The target was a carrier domain-containing protein from the Rhizobium/Agrobacterium group.

Target sequence: MQSVNDRVIVVIGDTFGLASDDISLEDTADDIDGWDSLNHVTLMLRLSREFGIHIQPTETEGLANVGALVEFIQSKIA

Starting antibody Fv (heavy chain H: and light chain L:, each numbered sequentially): VH: QVQLVQSGAEVKKPGSSVKVSCKASGGSFNNLRTSWVRQAPGQGLEWMGGILLRFDKINYAQKFQGRVTITADESSAYMELSSLRSEDTAVYYCATSEFEEGGGASEYWGQGTLVTVSS VL: DIQMTQSPSTLSASVGDRVTITCRASQNIRKKLAWYQQKPGKAPNLLIYKASNLETGVPSRFSGSGSGTEFTLTISSLQPDDLATYYCQQESNLSTFGQGTKVEVK

In silico complex, binder last:
Amino acid sequence: MQSVNDRVIVVIGDTFGLASDDISLEDTADDIDGWDSLNHVTLMLRLSREFGIHIQPTETEGLANVGALVEFIQSKIA
Amino acid sequence: QVQLVQSGAEVKKPGSSVKVSCKASGGSFNNLRTSWVRQAPGQGLEWMGGILLRFDKINYAQKFQGRVTITADESSAYMELSSLRSEDTAVYYCATSEFEEGGGASEYWGQGTLVTVSS
Amino acid sequence: DIQMTQSPSTLSASVGDRVTITCRASQNIRKKLAWYQQKPGKAPNLLIYKASNLETGVPSRFSGSGSGTEFTLTISSLQPDDLATYYCQQESNLSTFGQGTKVEVK
């Protein structure tokens, strides 16, 4: 059973074509090639599907890094 | 500004363990990415491992896997190295960055702790 | 572990010289590279993070460039205060320092 951290990282990797080992919790959207506003929406849809939740992209606007996104997901599934 | 103050110098016998502490002021380790780095006399810097306390994420360099234990709470971080040998004689540093503002690099460094391992 | 190889190991230069230090990674680390300066008896000081970003308070004569596997630290005009040992560090997978480059006075 994968942790929430690991599951989020896998979805990010699948969305942007990166291996999981290449993604860090401190990575920002600027640190990951292709993470623009359009692909942010795509990522939120994929995370919503992965975790069985609904994420509005505006809820995750301004999150500092991957770790903040993990914490947001954790709060939604708790 | 985060400031890091480490525990004092230690002299240890081979086969024993050492636990070095690092205390933060102006910040909490829960908001810091923390690394332990050592430097033997006349040698370069060597990364030993690190901790993201907020996410319970701990990583060790392969060389130290099985001998090093890194822990932390909000005010203090610790590195324990077991089965000491003479080549473990070094200055040991804690080094951090603020997790949300860091770029993966260590902005703040403790003053260093000299650990001498001798018979 | 990802290996980091610095060159040269020792560099002799005069005040005012342009100094270039290179760092090569054994695999692609994107821009997850930092540069540090260390003077004898002192902890390292961060110069550059994410390959090219100058840390606050670091003189503008320092610059970093590179991506992937090859990275460069440049000092445009060496000053007496810059005589030190310089280290690169990758943070792509775990972390690794280069072996260091000692800059000496010619």

Nothing here was measured: the structures were computed, and every statement about binding was inferred from them.

The first mutant, H:F55L, came out behind the starting design in the prediction. In CDR-H2, H:Phe55 had rested against target Leu25, in a loop, and Gly67 and Glu71, in a helix. Leucine kept those partners and added a backbone hydrogen bond to target Asn5, while H:Arg33 and H:Lys57 gained packing against target Glu26 and Leu25, respectively. The contacts alone did not account for the decline, although a flat aromatic ring may cover this patch better than a branched side chain. The starting design remained the current lead.

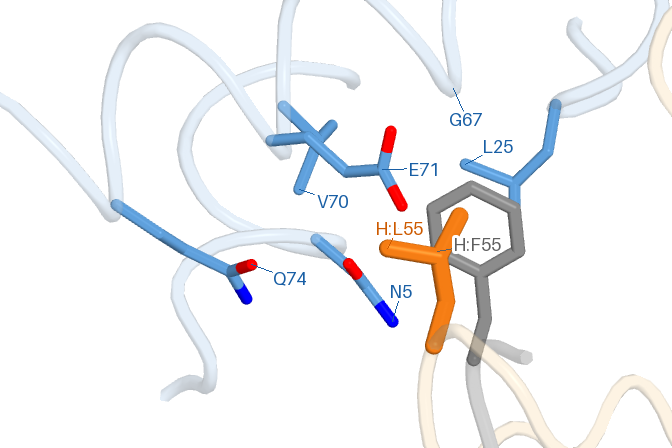
H:F55L near target Asn5, Leu25, Gly67 and Glu71, with the old side chain in gray, the new one in orange and target residues in blue. These views use one predicted model apiece and draw its polar contacts as dashes; the text follows the consensus of the predictions, so the two can differ.

With H:R54T, predicted affinity was much lower. H:Arg54, also in CDR-H2, had lain against target Glu71 and formed a salt bridge with it. Threonine is short and neutral, so it could offer neither the reach nor the charge for that pairing. The mutant could not be placed reliably on the target, which left the lost salt bridge as a likely but unconfirmed cause.

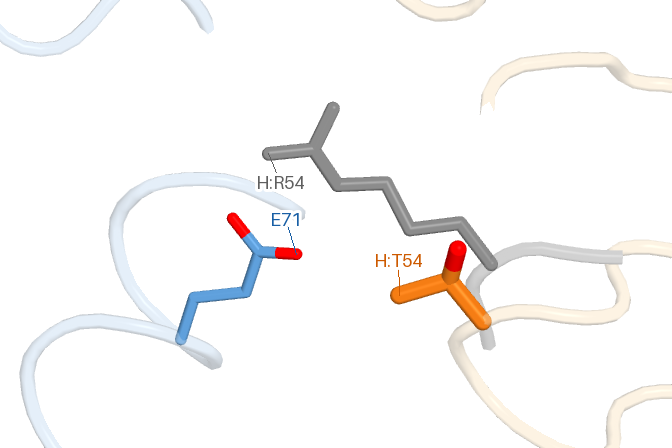
H:R54T beside target Glu71.

The double mutant H:F55E and H:E100Y fell far behind in the prediction. The first substitution replaced the ring lying on target Leu25, Gly67 and Glu71 with a carboxylate, which would suit neither a nonpolar patch nor an acidic neighbor. The second altered a CDR-H3 residue that had only grazed target Ala64 and Asn65. No dependable binding geometry emerged. Position H:55 was the more obvious suspect, but the two effects could not be separated.

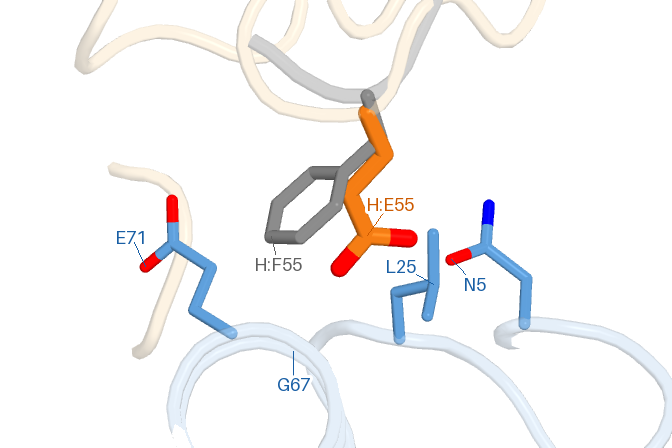
H:F55E laid onto the earlier design's pose, with target Asn5, Leu25, Gly67 and Glu71.

In CDR-L1, L:R30I was expected to reduce affinity. L:Arg30 had formed a salt bridge with target Asp27 and hydrogen bonds to the backbone of target Asp22 and Asp31. A guanidinium group suits such a site because it carries a positive charge and donates hydrogen bonds in several directions. The isoleucine side chain does neither, which probably explained the decline, though the mutant's position on the target was uncertain.

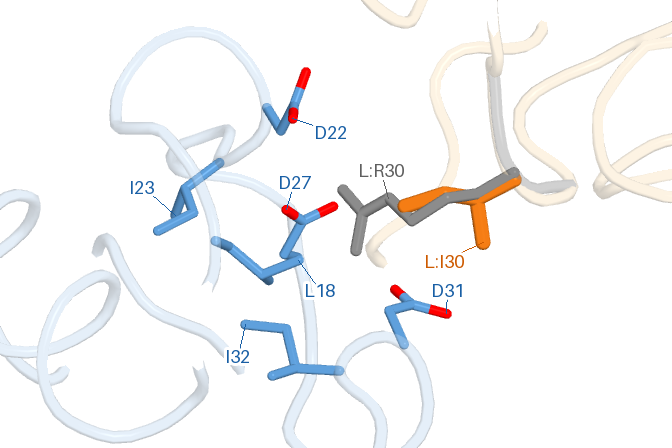
L:R30I laid onto the earlier design's pose, near target Asp22, Asp27 and Asp31.

Together, H:G104L and L:E91L came out ahead in the prediction. H:Gly104 in CDR-H3 had made no consistent contact, whereas leucine there settled against Ser24 and Glu26 in the target loop. In CDR-L3, L:91 only brushed target Ser24, both before and after the change. The added packing was one plausible source of the gain, and removal of a negative charge near an acidic surface was another. Neither substitution was tested alone, and both were carried forward in what became the current lead.

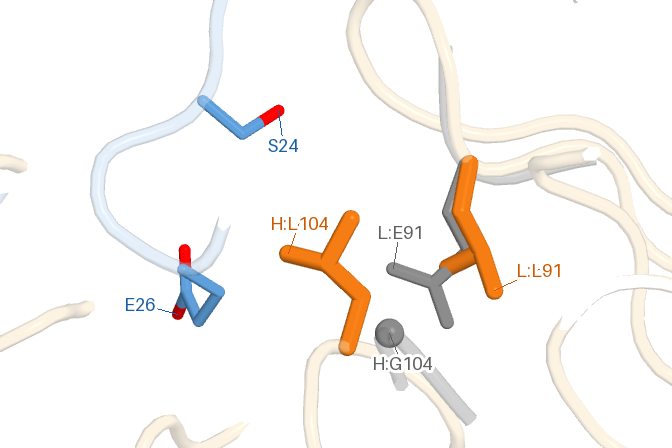
H:G104L and L:E91L, with target Ser24 and Glu26.

Predicted affinity was essentially unchanged by H:E98D. This CDR-H3 position had no lasting contact with the target as either glutamate or aspartate. Shortening the side chain by a methylene group preserved its charge and apparently disturbed nothing important. The substitution was not kept.

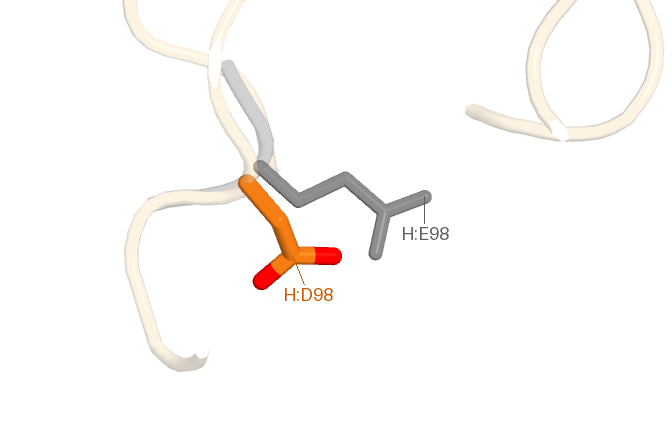
H:E98D, with no target residue close enough to be drawn.

On the current lead, H:F55L gave a much lower predicted affinity. Here H:Phe55 reached target Val70 as well as Leu25, Gly67 and Glu71, and the leucine mutant had no well-defined placement. As on the starting design, being hydrophobic seemed insufficient. Glycine has no side chain, so the helix surface at target Gly67 may offer a shallow seat that favors a broad ring.

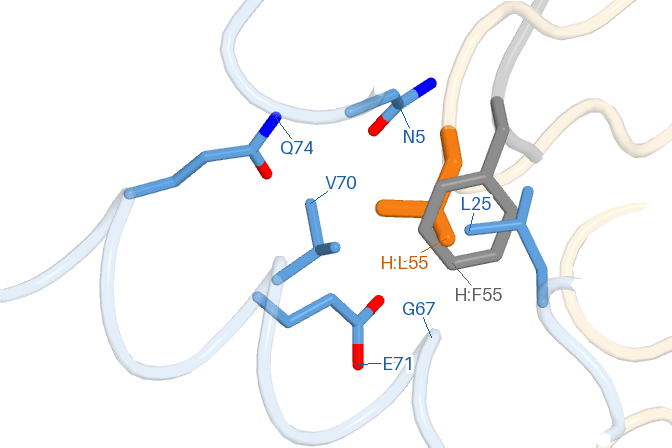
H:F55L with target Leu25, Gly67, Val70 and Glu71.

The CDR-L3 substitution L:S92G was expected to enhance affinity greatly. L:Ser92 had made only glancing contact with target Asp21 and Asp22, and glycine made no regular contact at all. The gains appeared at other positions. Neighboring L:Asn93 formed hydrogen bonds to target Ser24 and the backbone of target Ile23, and H:Lys57 formed a salt bridge with target Asp6. Removing the side chain may have given the loop the room or flexibility to bring L:Asn93 into place, with a small adjustment across the interface. This mutant became the current lead.

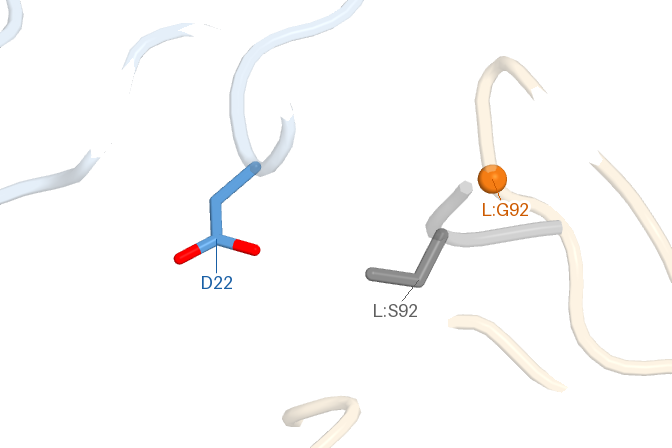
L:S92G near target Asp22.

H:F55T came out far behind in the prediction. In the current lead, H:Phe55 covered target Leu25, Gly67, Val70 and Glu71 and made a backbone hydrogen bond to target Asn5. Threonine would supply much less nonpolar surface and bring a hydroxyl group into the patch. The model did not settle on a trustworthy complex, consistent with a need for the larger ring.

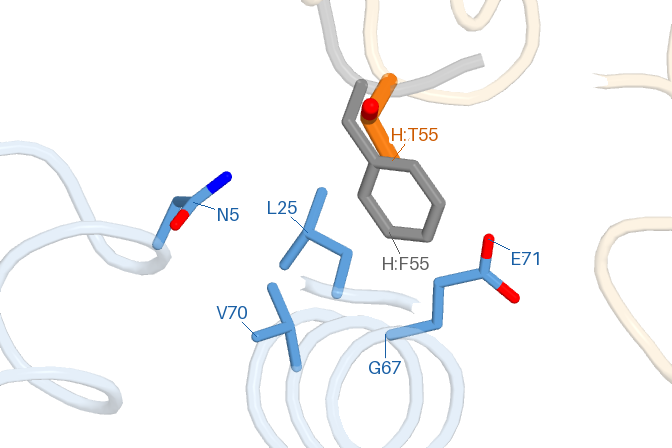
H:F55T with target Asn5, Leu25, Gly67, Val70 and Glu71.

For H:R54G, predicted affinity was lower. The salt bridge from H:Arg54 to target Glu71 disappeared, and glycine put no stable contact in its place. The penalty was smaller than with threonine, although the two were tested on different backgrounds. Both results suggested that a long, positively charged side chain was valuable opposite this helix glutamate.

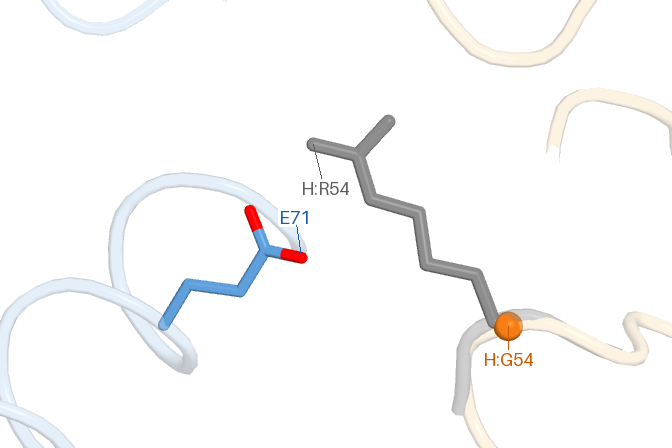
H:R54G beside target Glu71.

The prediction put H:E101T ahead of the current lead. Neither glutamate nor threonine at this CDR-H3 position held a contact with the target, so direct interactions did not explain the gain. Removing a negative charge may have eased longer-range repulsion from the acidic target, or threonine may have influenced the shape of the loop. The substitution was retained, and this mutant took over as the current lead.

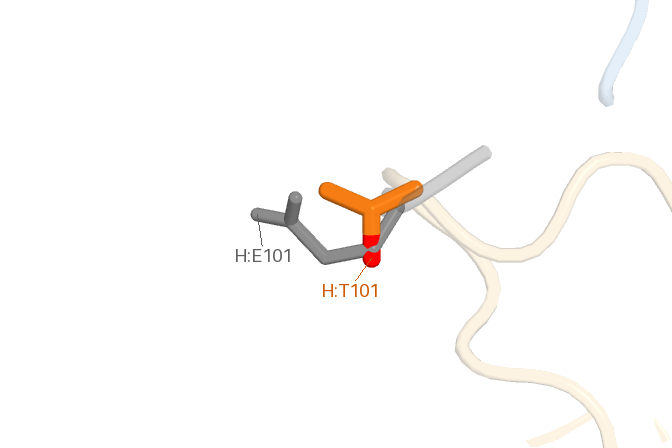
H:E101T, with no target residue near enough to be shown.

In this background, H:F55L was expected to reduce affinity. Leucine stayed against target Leu25, Gly67 and Glu71 and made a backbone hydrogen bond to target Asn5, but it did not reach Val70 as phenylalanine had. H:Arg54 gained packing against target Glu71, and H:Lys57 lost its salt bridge with target Asp6 while coming to rest on Leu25. These new contacts apparently did not make up for the losses. Leucine had now trailed phenylalanine in the predictions on three backgrounds.

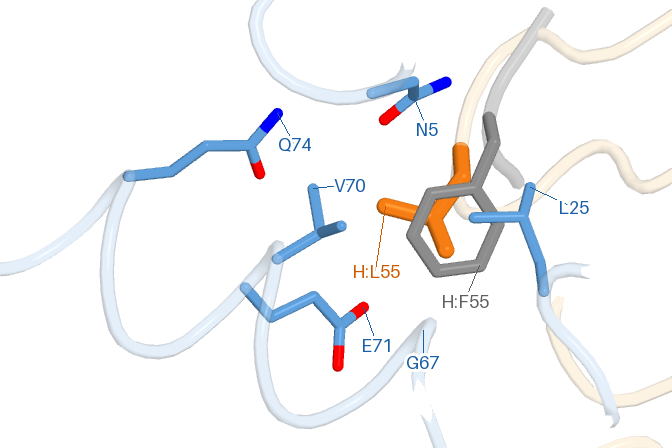
H:F55L among target Asn5, Leu25, Gly67, Val70 and Glu71.

Combining H:L52Y with L:N93R left predicted affinity much lower. H:Leu52 in CDR-H2 had made a nonpolar contact with target Leu25, while L:Asn93 had sat against target Ser24 and hydrogen-bonded to it and to the backbone of Ile23. Tyrosine may have crowded the first site, and arginine may have been too long for the close polar fit at the second. With both changed and no reliable complex to inspect, the loss could not be assigned to either.

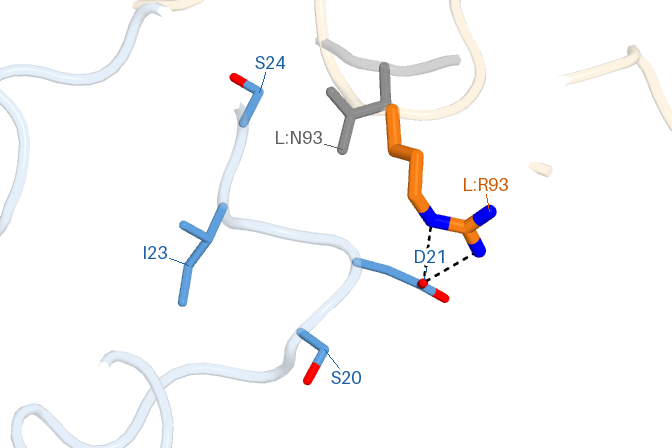
L:N93R near target Asp21, Ile23 and Ser24.

H:R33G finished far behind the current lead in the prediction. H:Arg33 in CDR-H1 had packed against target Glu26 and paired with its charge, and glycine did neither. The effects also spread to CDR-H2, where H:Phe55 lost target Val70 and H:Lys57 lost its salt bridge with target Asp6. The arginine therefore seemed both to anchor the target loop and to help hold the heavy chain in position.

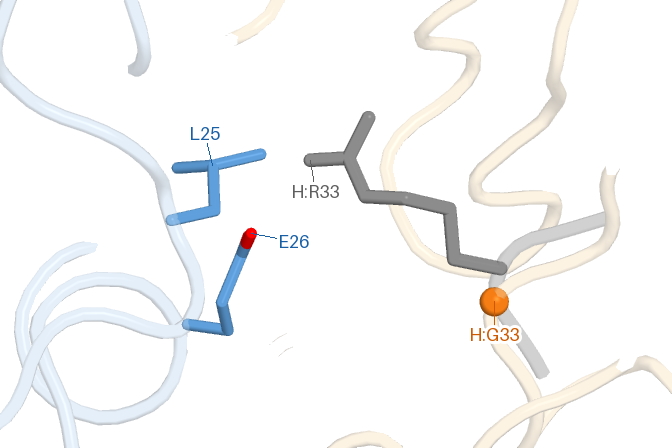
H:R33G with target Leu25 and Glu26.

The light-chain pair L:R30D and L:N93T was expected to reduce affinity sharply. Aspartate placed a negative charge where L:Arg30 had engaged target Asp27 and the backbone of Asp22 and Asp31, so repulsion was likely. Threonine removed the amide of L:Asn93, the residue that had bonded to target Ile23 and Ser24. The mutant's binding mode was unresolved. Losing the arginine had been unfavorable on its own with isoleucine, but the share of each substitution here remained unknown.

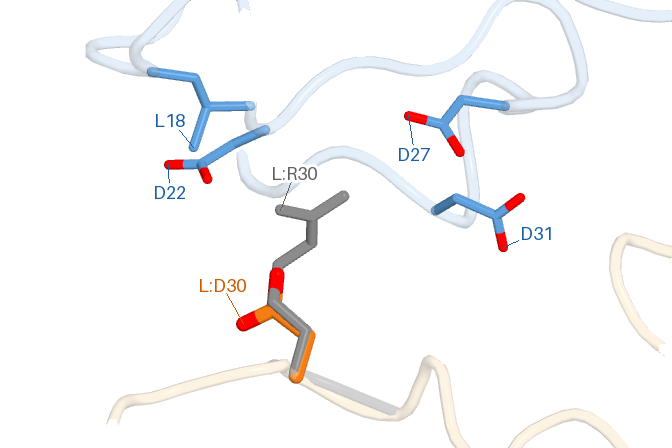
L:R30D laid onto the earlier design's pose, with target Asp22, Asp27 and Asp31.

H:E100R came out about level in the prediction. Glutamate and arginine at this CDR-H3 position each only skimmed target Asn65, and the one added contact was packing between H:Arg54 and target Glu71. Even a full charge reversal made little difference, which suggested that extra positive charge was not enough without a well-placed acidic partner. The current lead kept H:Glu100.

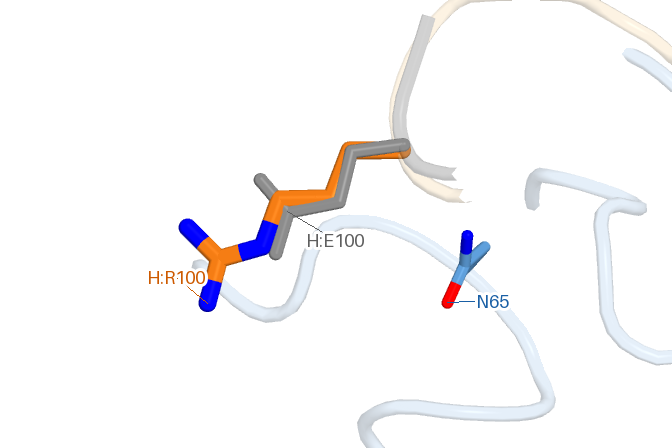
H:E100R beside target Asn65.

Predicted affinity was far lower with H:F99L. From CDR-H3, H:Phe99 had spanned target Leu25, Glu26, Asn65 and Gly67, linking two loops and the adjoining helix. Leucine retained only Glu26. H:Leu52 picked up target Glu26 and H:Lys57 picked up Leu25, but H:Phe55 lost Val70. The smaller side chain appeared unable to bridge the site as the ring had.

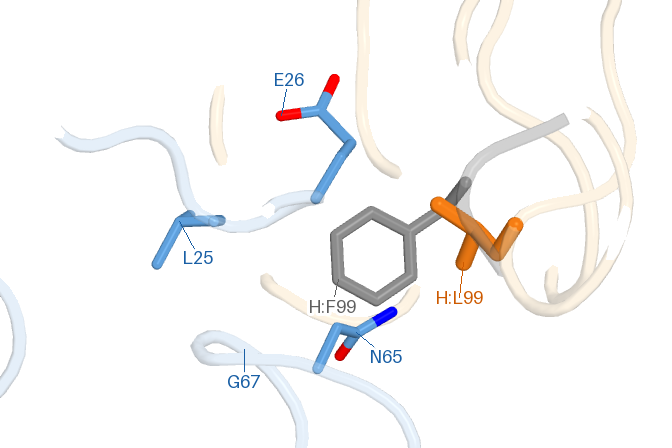
H:F99L with target Leu25, Glu26, Asn65 and Gly67.

H:F55V also landed far behind in the prediction. Valine is nonpolar but short and branched close to the backbone, making it a poor substitute for a ring that extended over target Leu25, Gly67, Val70 and Glu71. No convincing bound arrangement was obtained. The result agreed with the leucine and threonine mutants in suggesting that size and shape mattered here.

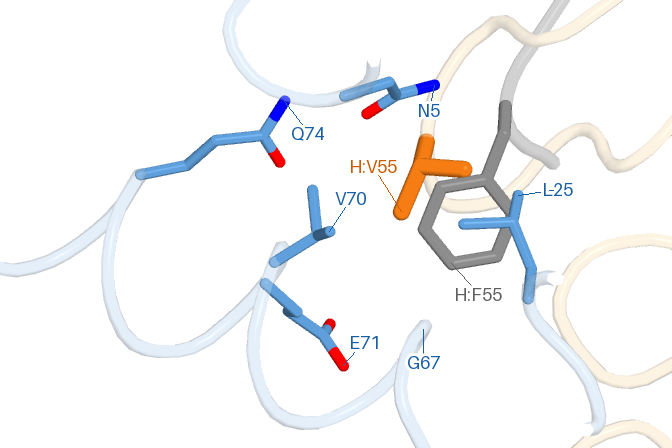
H:F55V against target Leu25, Gly67, Val70 and Glu71.

The best design overall carried H:E101T, H:G104L, L:E91L and L:S92G. It came out far ahead of the starting design in the prediction, and its interface was modelled with confidence.

Final sequence: VH: QVQLVQSGAEVKKPGSSVKVSCKASGGSFNNLRTSWVRQAPGQGLEWMGGILLRFDKINYAQKFQGRVTITADESSAYMELSSLRSEDTAVYYCATSEFETGGLASEYWGQGTLVTVSS VL: DIQMTQSPSTLSASVGDRVTITCRASQNIRKKLAWYQQKPGKAPNLLIYKASNLETGVPSRFSGSGSGTEFTLTISSLQPDDLATYYCQQLGNLSTFGQGTKVEVK

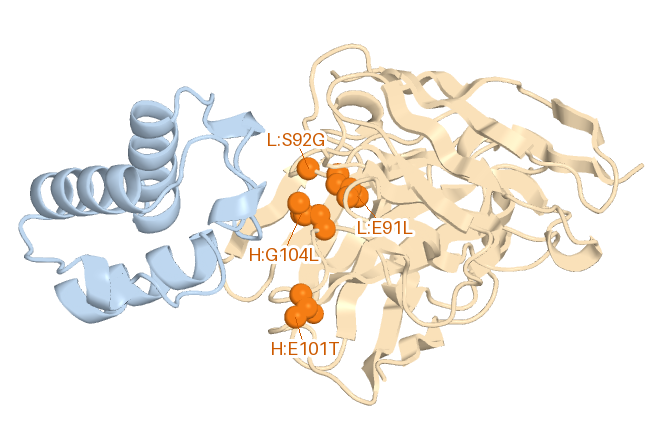
The whole final complex, with the target in pale blue, the binder in pale orange and side chains that differ from the start as orange spheres.

Against this target, the predictions favored an aromatic core surrounded by well-placed positive charges. Phenylalanines at H:55 and H:99 covered the patch around target Leu25 and Gly67, supported by H:Leu52, while H:Leu104 added packing at target Ser24 and Glu26. Arginines at H:33, H:54 and L:30 met target Glu26, Glu71 and Asp27, respectively, and each outperformed the replacements tried. H:Lys57, L:Lys32 and L:Lys50 paired with target Asp6, Asp27 and Asp31, though they were never substituted. In CDR-L3, glycine at L:92 was favored, apparently because it let L:Asn93 hydrogen-bond to the target loop at Ile23 and Ser24. Neutral residues at H:101 and L:91 also belonged to the favored design, the latter tested only alongside H:Leu104, whereas the changes tried singly at H:98 and H:100 mattered little. The predictions argued against shrinking either phenylalanine or removing those arginines and, less directly because the evidence came from double mutants, against putting acidic residues at H:55 or L:30 or replacing L:Asn93.